Interviewer: How does a binder grip a surface where greasy side chains lie among charged and polar ones?

Designer: That is the problem on this cupin from Campylobacterota. Its strands expose isoleucine, phenylalanine and leucine beside a lysine, and a nearby loop is rich in aspartate. A binder has to cover the nonpolar parts while leaving the polar groups with partners or water. Every structure and outcome here is a computed prediction, with no binding measured.

Interviewer: The target sequence is: MSKSNLFDYTIPETDETFDTLLSHKNIKIVRIISSGDIDDKIYCQEEDEWVVILEGEAILFLNGEKRSLKKGDSCFIPAQTHHNILATKSGTMWLAVHIN

The starting nanobody, numbered sequentially rather than by an antibody scheme, is: QVQLVESGGGLVQAGGSLRLSCAASGFTGSIYLVAWFRRAPGKEREFVAAITWRSGNAYYADSVKGRFTISRDHAKNTVSLQMNSLRPEDTAVYYCAAYTILKGEDGGLVESDYWGQGTRVTVSA

Computed backbone of the complex, before any changes:
Amino acid sequence: MSKSNLFDYTIPETDETFDTLLSHKNIKIVRIISSGDIDDKIYCQEEDEWVVILEGEAILFLNGEKRSLKKGDSCFIPAQTHHNILATKSGTMWLAVHIN
Amino acid sequence: QVQLVESGGGLVQAGGSLRLSCAASGFTGSIYLVAWFRRAPGKEREFVAAITWRSGNAYYADSVKGRFTISRDHAKNTVSLQMNSLRPEDTAVYYCAAYTILKGEDGGLVESDYWGQGTRVTVSA
Repeated sequence: MSKSNLFDYTIPETDETFDTLLSHKNIKIVRIISSGDIDDKIYCQEEDEWVVILEGEAILFLNGEKRSLKKGDSCFIPAQTHHNILATKSGTMWLAVHIN
Repeated sequence: QVQLVESGGGLVQAGGSLRLSCAASGFTGSIYLVAWFRRAPGKEREFVAAITWRSGNAYYADSVKGRFTISRDHAKNTVSLQMNSLRPEDTAVYYCAAYTILKGEDGGLVESDYWGQGTRVTVSA
């Protein structure tokens, strides 16, 4: 068990790193660290998801819309909604809250 | 310098088919996504279909699923929209859009979007 600090992380060489920070009842909180080398990926999760960028920036494709997200920007992604991460700045950190 | 040119529009009877093409040239950045949008008379522009350039993943508006197919050709630097089972409600000017990303000096994302002038599709009853 270690003291948790959202900003104490390493940047993966490619793709993303997912770290579950809390799983309690119907809530899961995940920190996601994105590299600058993202291969176009499709996501479709079972839970509703609220995600915010706390560091960096990214481009998301959701429901036929391209969304440019910067530090502090958030997005609600309903359950079973297909979306893509099109590009990220190296070291982009997302905080995701999954609601089942 | 950067140009997107749509072609293949025209007049067709309901139930018919058309194939639109979008040719891209003059790009210096990396294209990530190419999409088709349409604008019917008196209406807002709406999303039709998109394809990711690298992996070829396709996405469709509900109104065209099962009838339209988007594809891309890396060798010809084109994106196509095969439109089958056309309905009068598909009447619109169809626009191709390309989205590019460049890395800035600090590693930040510099995005640009480019649009064609459109190609008119008319579907008669």

With that as the baseline, what happens on mutating the binder's Lys103 to Tyr, in CDR3?

Designer: The mutant scores level with the baseline, so Lys stays. Either residue hydrogen-bonds to the backbone of target Gly36, suggesting that this contact needs no positive charge.

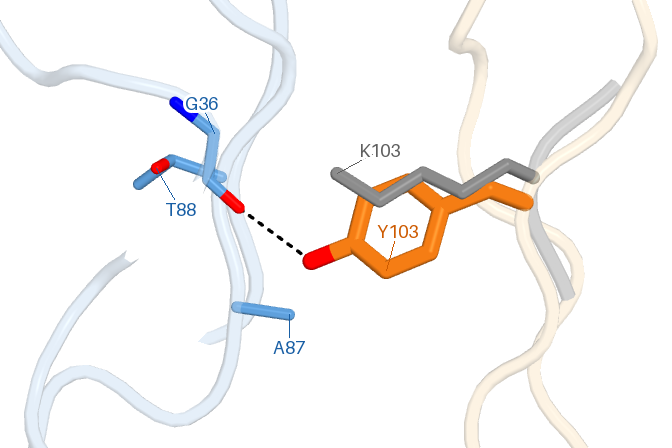
Lys103 to Tyr, with the old side chain gray, the new one orange, and target Gly36, Ala87 and Thr88 blue. Here and below, any dashes link polar atoms that lie close in one sampled model; the description keeps to bonds found in a majority of the models.

Interviewer: And Gly108 to Tyr, in the same loop?

Designer: Predicted binding is about the same, and Gly stays. Glycine grazes target Glu57 and Lys89, and the added ring only brushes Glu57, apparently finding little to hold.

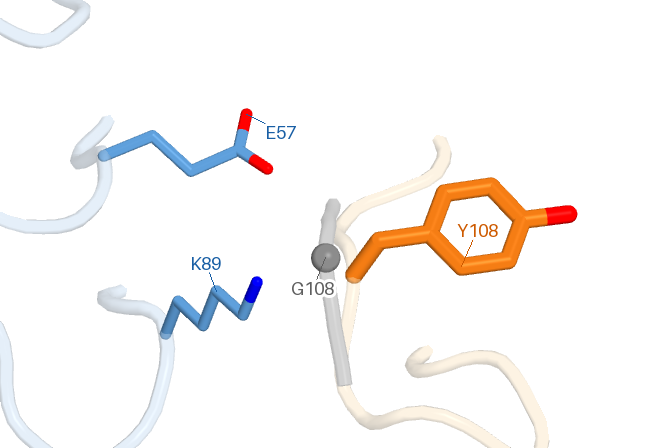
Gly108 to Tyr, with target Glu57 and Lys89.

Interviewer: What about Leu33 to Arg, in CDR1?

Designer: It is predicted to bind worse. Leucine rests against target Phe61 and Leu86, where a long, charged side chain plausibly fits poorly. The mutant cannot be placed reliably, so its contacts are unknown.

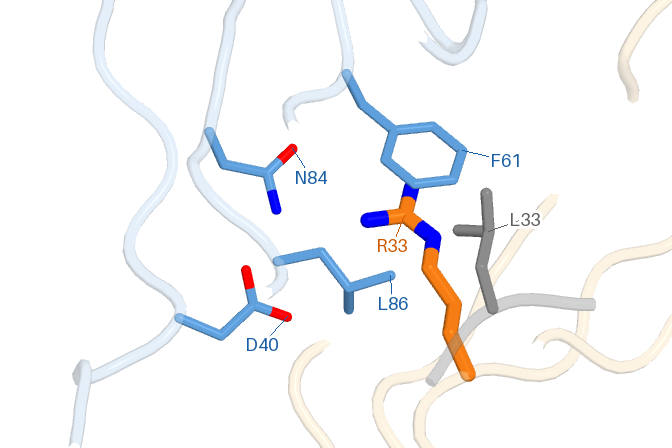
Leu33 to Arg, with target Asp40, Phe61, Asn84 and Leu86.

Interviewer: And Leu33 to Met?

Designer: No real change is predicted, so Leu remains. Methionine, also nonpolar and similar in size, covers the same target pair, Phe61 and Leu86.

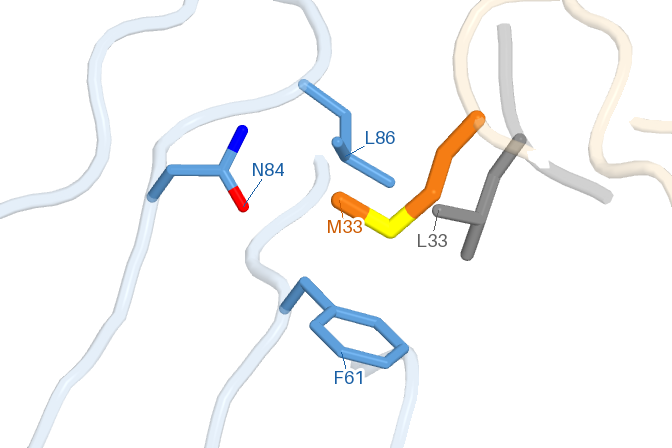
Leu33 to Met, with target Phe61, Asn84 and Leu86.

Interviewer: In CDR2, what does Thr52 to Val do?

Designer: It scores alongside the baseline and is not kept. Valine still touches target Asp40 but lacks threonine's hydrogen bond to it, so that bond seems to add little here.

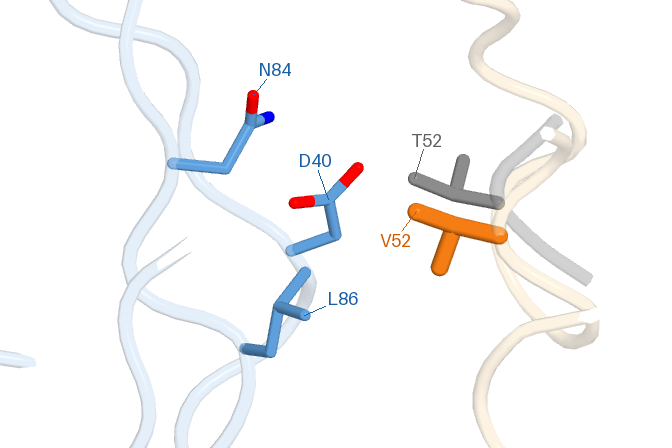
Thr52 to Val, with target Asp40, Asn84 and Leu86.

Interviewer: How about Ile101 to Val, in CDR3?

Designer: That is a predicted gain, and it becomes the baseline. Valine keeps the contact with target Ile59 and adds Ala87. Elsewhere, binder Arg54 switches its salt bridge from target Asp39 to Asp37, and binder Asn57 bonds to the backbone of target Asp40. The shorter side chain may let the nanobody settle differently.

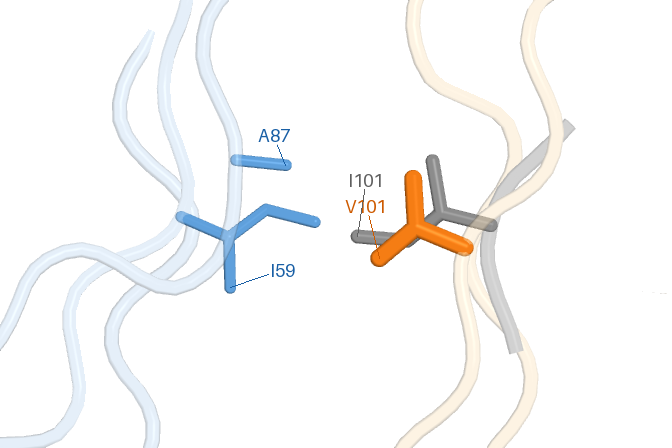
Ile101 to Val, with target Ile59 and Ala87.

Interviewer: What follows from Leu33 to Gly?

Designer: The mutation is expected to reduce affinity. Glycine makes no steady contact where leucine meets target Phe61 and Leu86, and the binder's framework Phe47 loses Phe61 too. Removing the side chain probably leaves a gap.

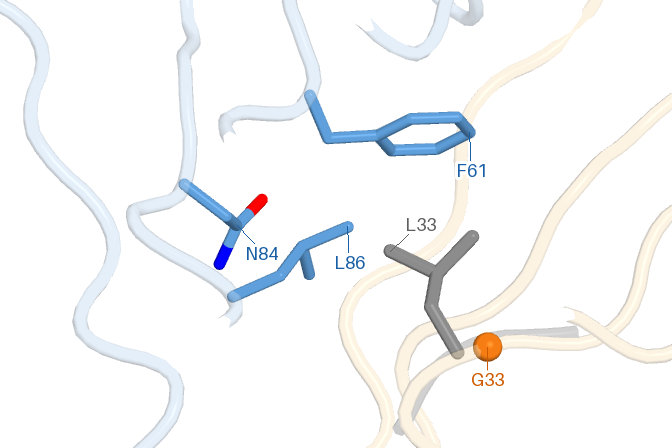
Leu33 to Gly, with target Phe61, Asn84 and Leu86.

Interviewer: And Leu33 to Tyr together with Tyr99 to Pro, in CDR3?

Designer: This mutant scores far below the baseline, with no trustworthy bound arrangement. Both original residues touch target Phe61, with Leu33 also reaching target Leu86 and Tyr99 target Lys66. Crowding at 33, a lost ring at 99 or proline's backbone constraint could each be responsible.

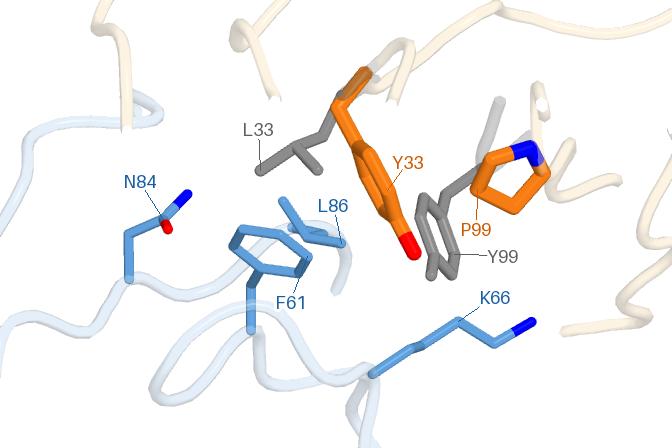
Leu33 to Tyr and Tyr99 to Pro, with target Phe61, Lys66, Asn84 and Leu86.

Interviewer: What of Tyr32 to Phe in CDR1, with Gly107 to Gln in CDR3?

Designer: By the model, that mutant is less likely to bind. Phenylalanine retains target Leu86 and Ala87, and glutamine leans on target Lys89, which glycine hardly reaches. However, binder Arg54 and Asn57 lose their links to target Asp37 and Asp40. Those losses may matter, but neither mutation can be singled out.

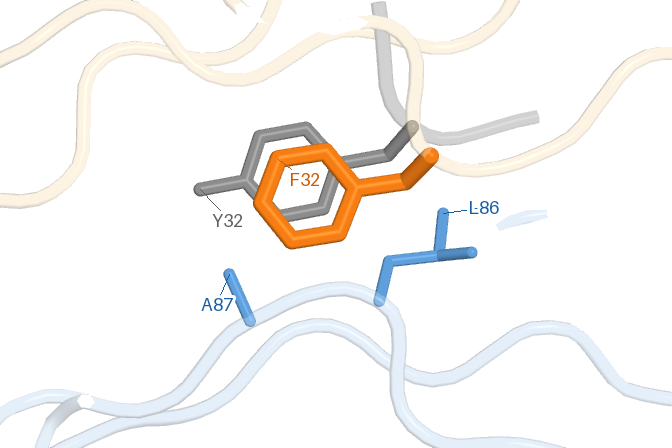
Tyr32 to Phe, with target Leu86 and Ala87.

Interviewer: And Leu33 to Asn, with Glu111 to Asp in CDR3?

Designer: The pair is expected to enhance affinity, and both enter the baseline. Asparagine keeps target Phe61 and Leu86 covered while adding a hydrogen bond to target Asn84. Aspartate preserves glutamate's target contacts, including the Lys66 salt bridge and Ser68 hydrogen bond. Binder Tyr59 also gains a bond to the backbone of target Gly64. Better polar pairing may help, though the credit cannot be divided.

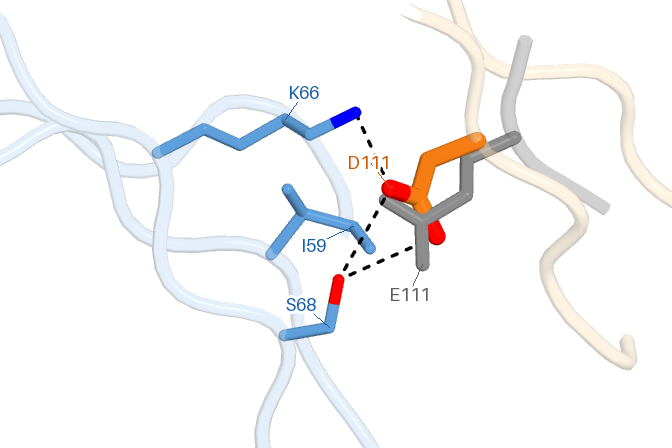
Glu111 to Asp, with target Ile59, Lys66 and Ser68.

Interviewer: What about Val101 to Ile with Ser112 to Tyr, both in CDR3?

Designer: The prediction hardly moves, and neither is kept. Isoleucine adds target Leu86 to Ile59 and Ala87, while either residue at 112 only skims target Lys66. Valine's earlier advantage may depend on its surroundings, or the tyrosine may offset its removal.

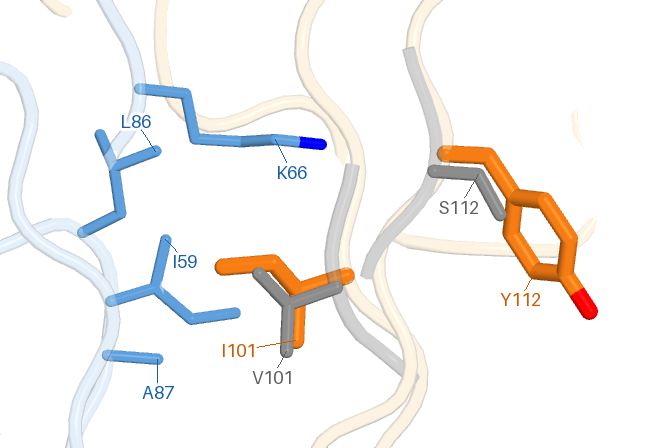
Val101 to Ile and Ser112 to Tyr, with target Ile59, Lys66, Leu86 and Ala87.

Interviewer: How does the binder's Tyr59 to Gln fare, in CDR2?

Designer: It gives a predicted loss. Glutamine still meets target Ile42, Phe61 and His82, but gives up Asn63 and the Gly64 backbone bond. Tyrosine's ring probably holds its hydroxyl at a distance glutamine cannot span.

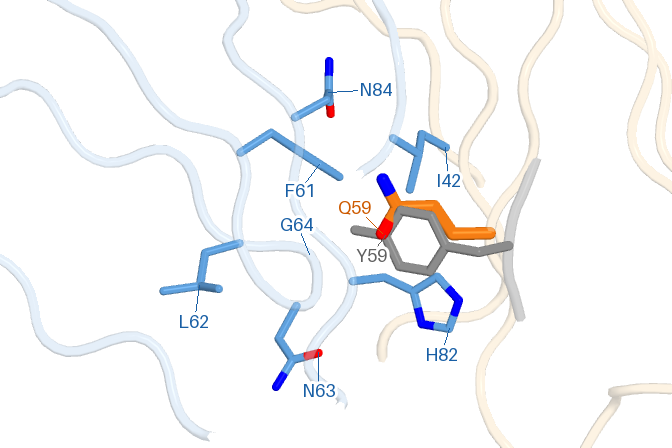
Tyr59 to Gln, with target residues including Ile42, Phe61, Asn63, Gly64 and His82.

Interviewer: And Val101 to Phe?

Designer: That scores below the baseline. The ring keeps target Ala87 but loses Ile59, and the hydrogen bonds to target Gly64 and Ser68 disappear. It seems too bulky to sit where valine does.

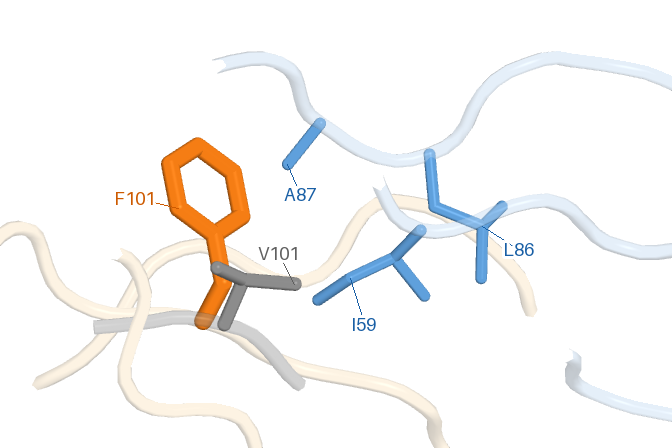
Val101 to Phe, with target Ile59, Leu86 and Ala87.

Interviewer: What do Thr52 to Lys and Ser55 to Thr do in CDR2?

Designer: They bring a large predicted loss. Lysine forms a salt bridge with target Asp40 in place of a hydrogen bond, while position 55 loses its backbone bond there. Binder Arg54 also turns to bridge Asp40, abandoning target Asp37 and its backbone-mediated bonds with Ile38 and Asp40. New charge pairs apparently cannot replace that network, whichever mutation disturbs it.

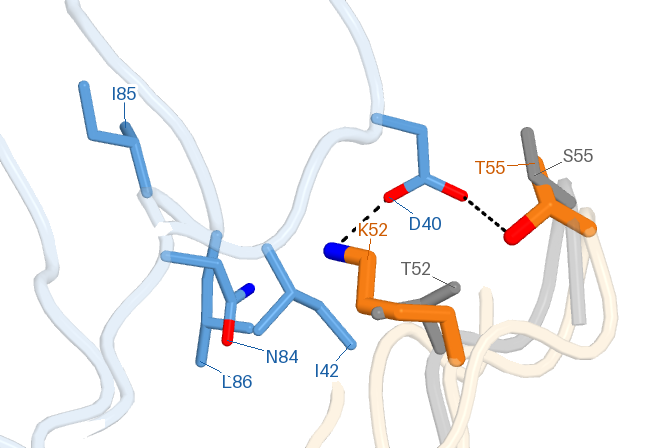
Thr52 to Lys and Ser55 to Thr, with target residues including Asp40, Ile42 and Asn84.

Interviewer: And Tyr32 to Lys?

Designer: This mutant is predicted to bind better and becomes the baseline. Lysine stays against target Leu86 but drops tyrosine's contact with Ala87. No new salt bridge appears, and the contacts do not explain the gain.

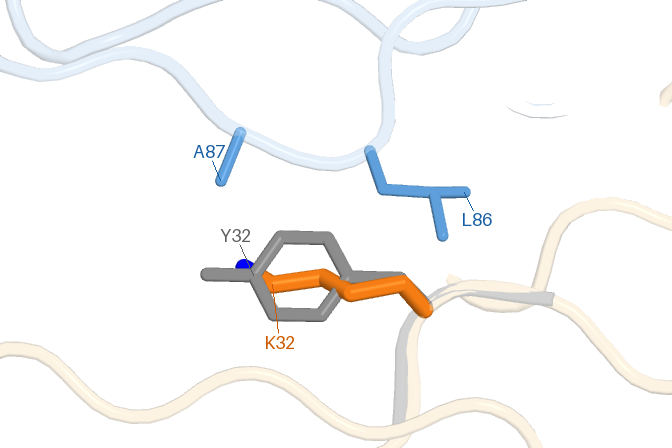
Tyr32 to Lys, with target Leu86 and Ala87.

Interviewer: What about Tyr59 to Arg with Tyr99 to Phe?

Designer: Together they are expected to reduce affinity. Phe99 retains target Phe61 and Lys66. Arg59 touches target Phe61 and His82 but loses Ile42, Asn63 and the Gly64 bond. The resemblance to the glutamine mutant points toward position 59, without isolating it.

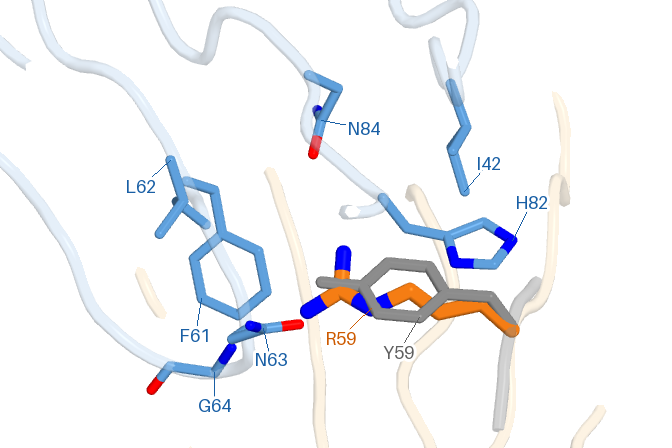
Tyr59 to Arg, with target residues including Ile42, Phe61, Asn63, Gly64 and His82.

Interviewer: And Asn33 to Leu with Lys103 to Arg?

Designer: It is roughly a predicted tie, so the baseline stands. Leucine covers target Phe61 and Leu86 without the Asn84 bond, while arginine bonds to the backbone of target Thr88 as well as Gly36. The effects may cancel, or both may be small.

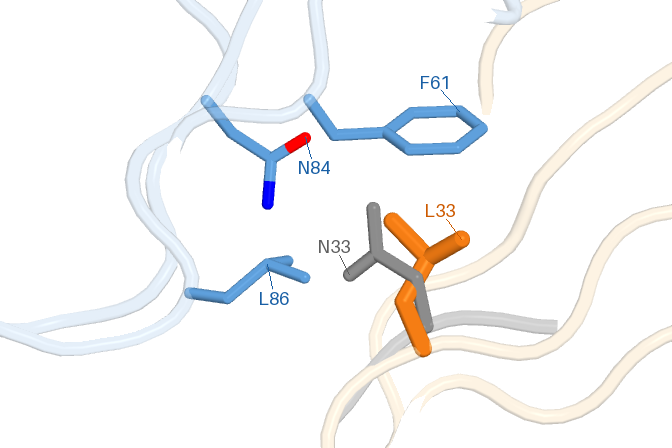
Asn33 to Leu, with target Phe61, Asn84 and Leu86.

Interviewer: Which design ranks highest overall?

Designer: The one carrying Tyr32 to Lys, Leu33 to Asn, Ile101 to Val and Glu111 to Asp. It scores far above the start, and its interface is predicted with confidence.

Its sequence is: QVQLVESGGGLVQAGGSLRLSCAASGFTGSIKNVAWFRRAPGKEREFVAAITWRSGNAYYADSVKGRFTISRDHAKNTVSLQMNSLRPEDTAVYYCAAYTVLKGEDGGLVDSDYWGQGTRVTVSA

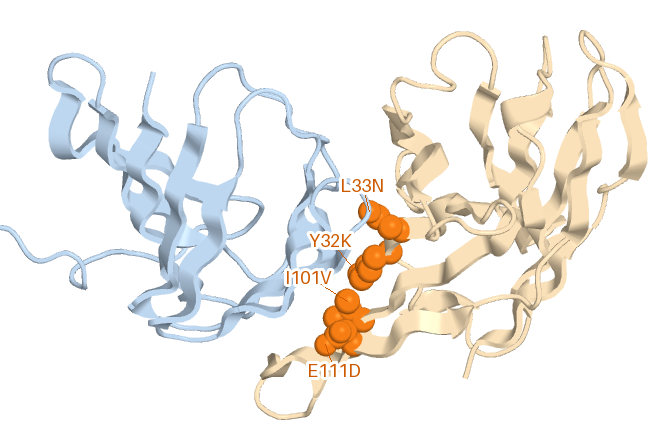
The whole final complex, with the target pale blue, the binder pale orange and the side chains that differ from the start as orange spheres.

Interviewer: So what does this target want from a binder?

Designer: On the strands, the predictions favor side chains of moderate size: Asn, Leu or Met at binder 33, over target Phe61 and Leu86, and Val at binder 101, against target Ile59 and Ala87. Binder Tyr99 and Leu109 extend that cover, though neither is varied alone. At binder 59 they favor Tyr, which combines packing with a bond to the target backbone, and at 32 Lys, for unclear reasons.

Around that patch, the favored design pairs binder Asp111 and Asp113 with target Lys66, and meets the aspartate-rich loop with binder Thr52, Arg54, Ser55 and Asn57. The predictions argue against Arg or Gly at binder 33, Phe at 101 and Gln at 59, and most strongly against Tyr33 with Pro99, or Lys52 with Thr55.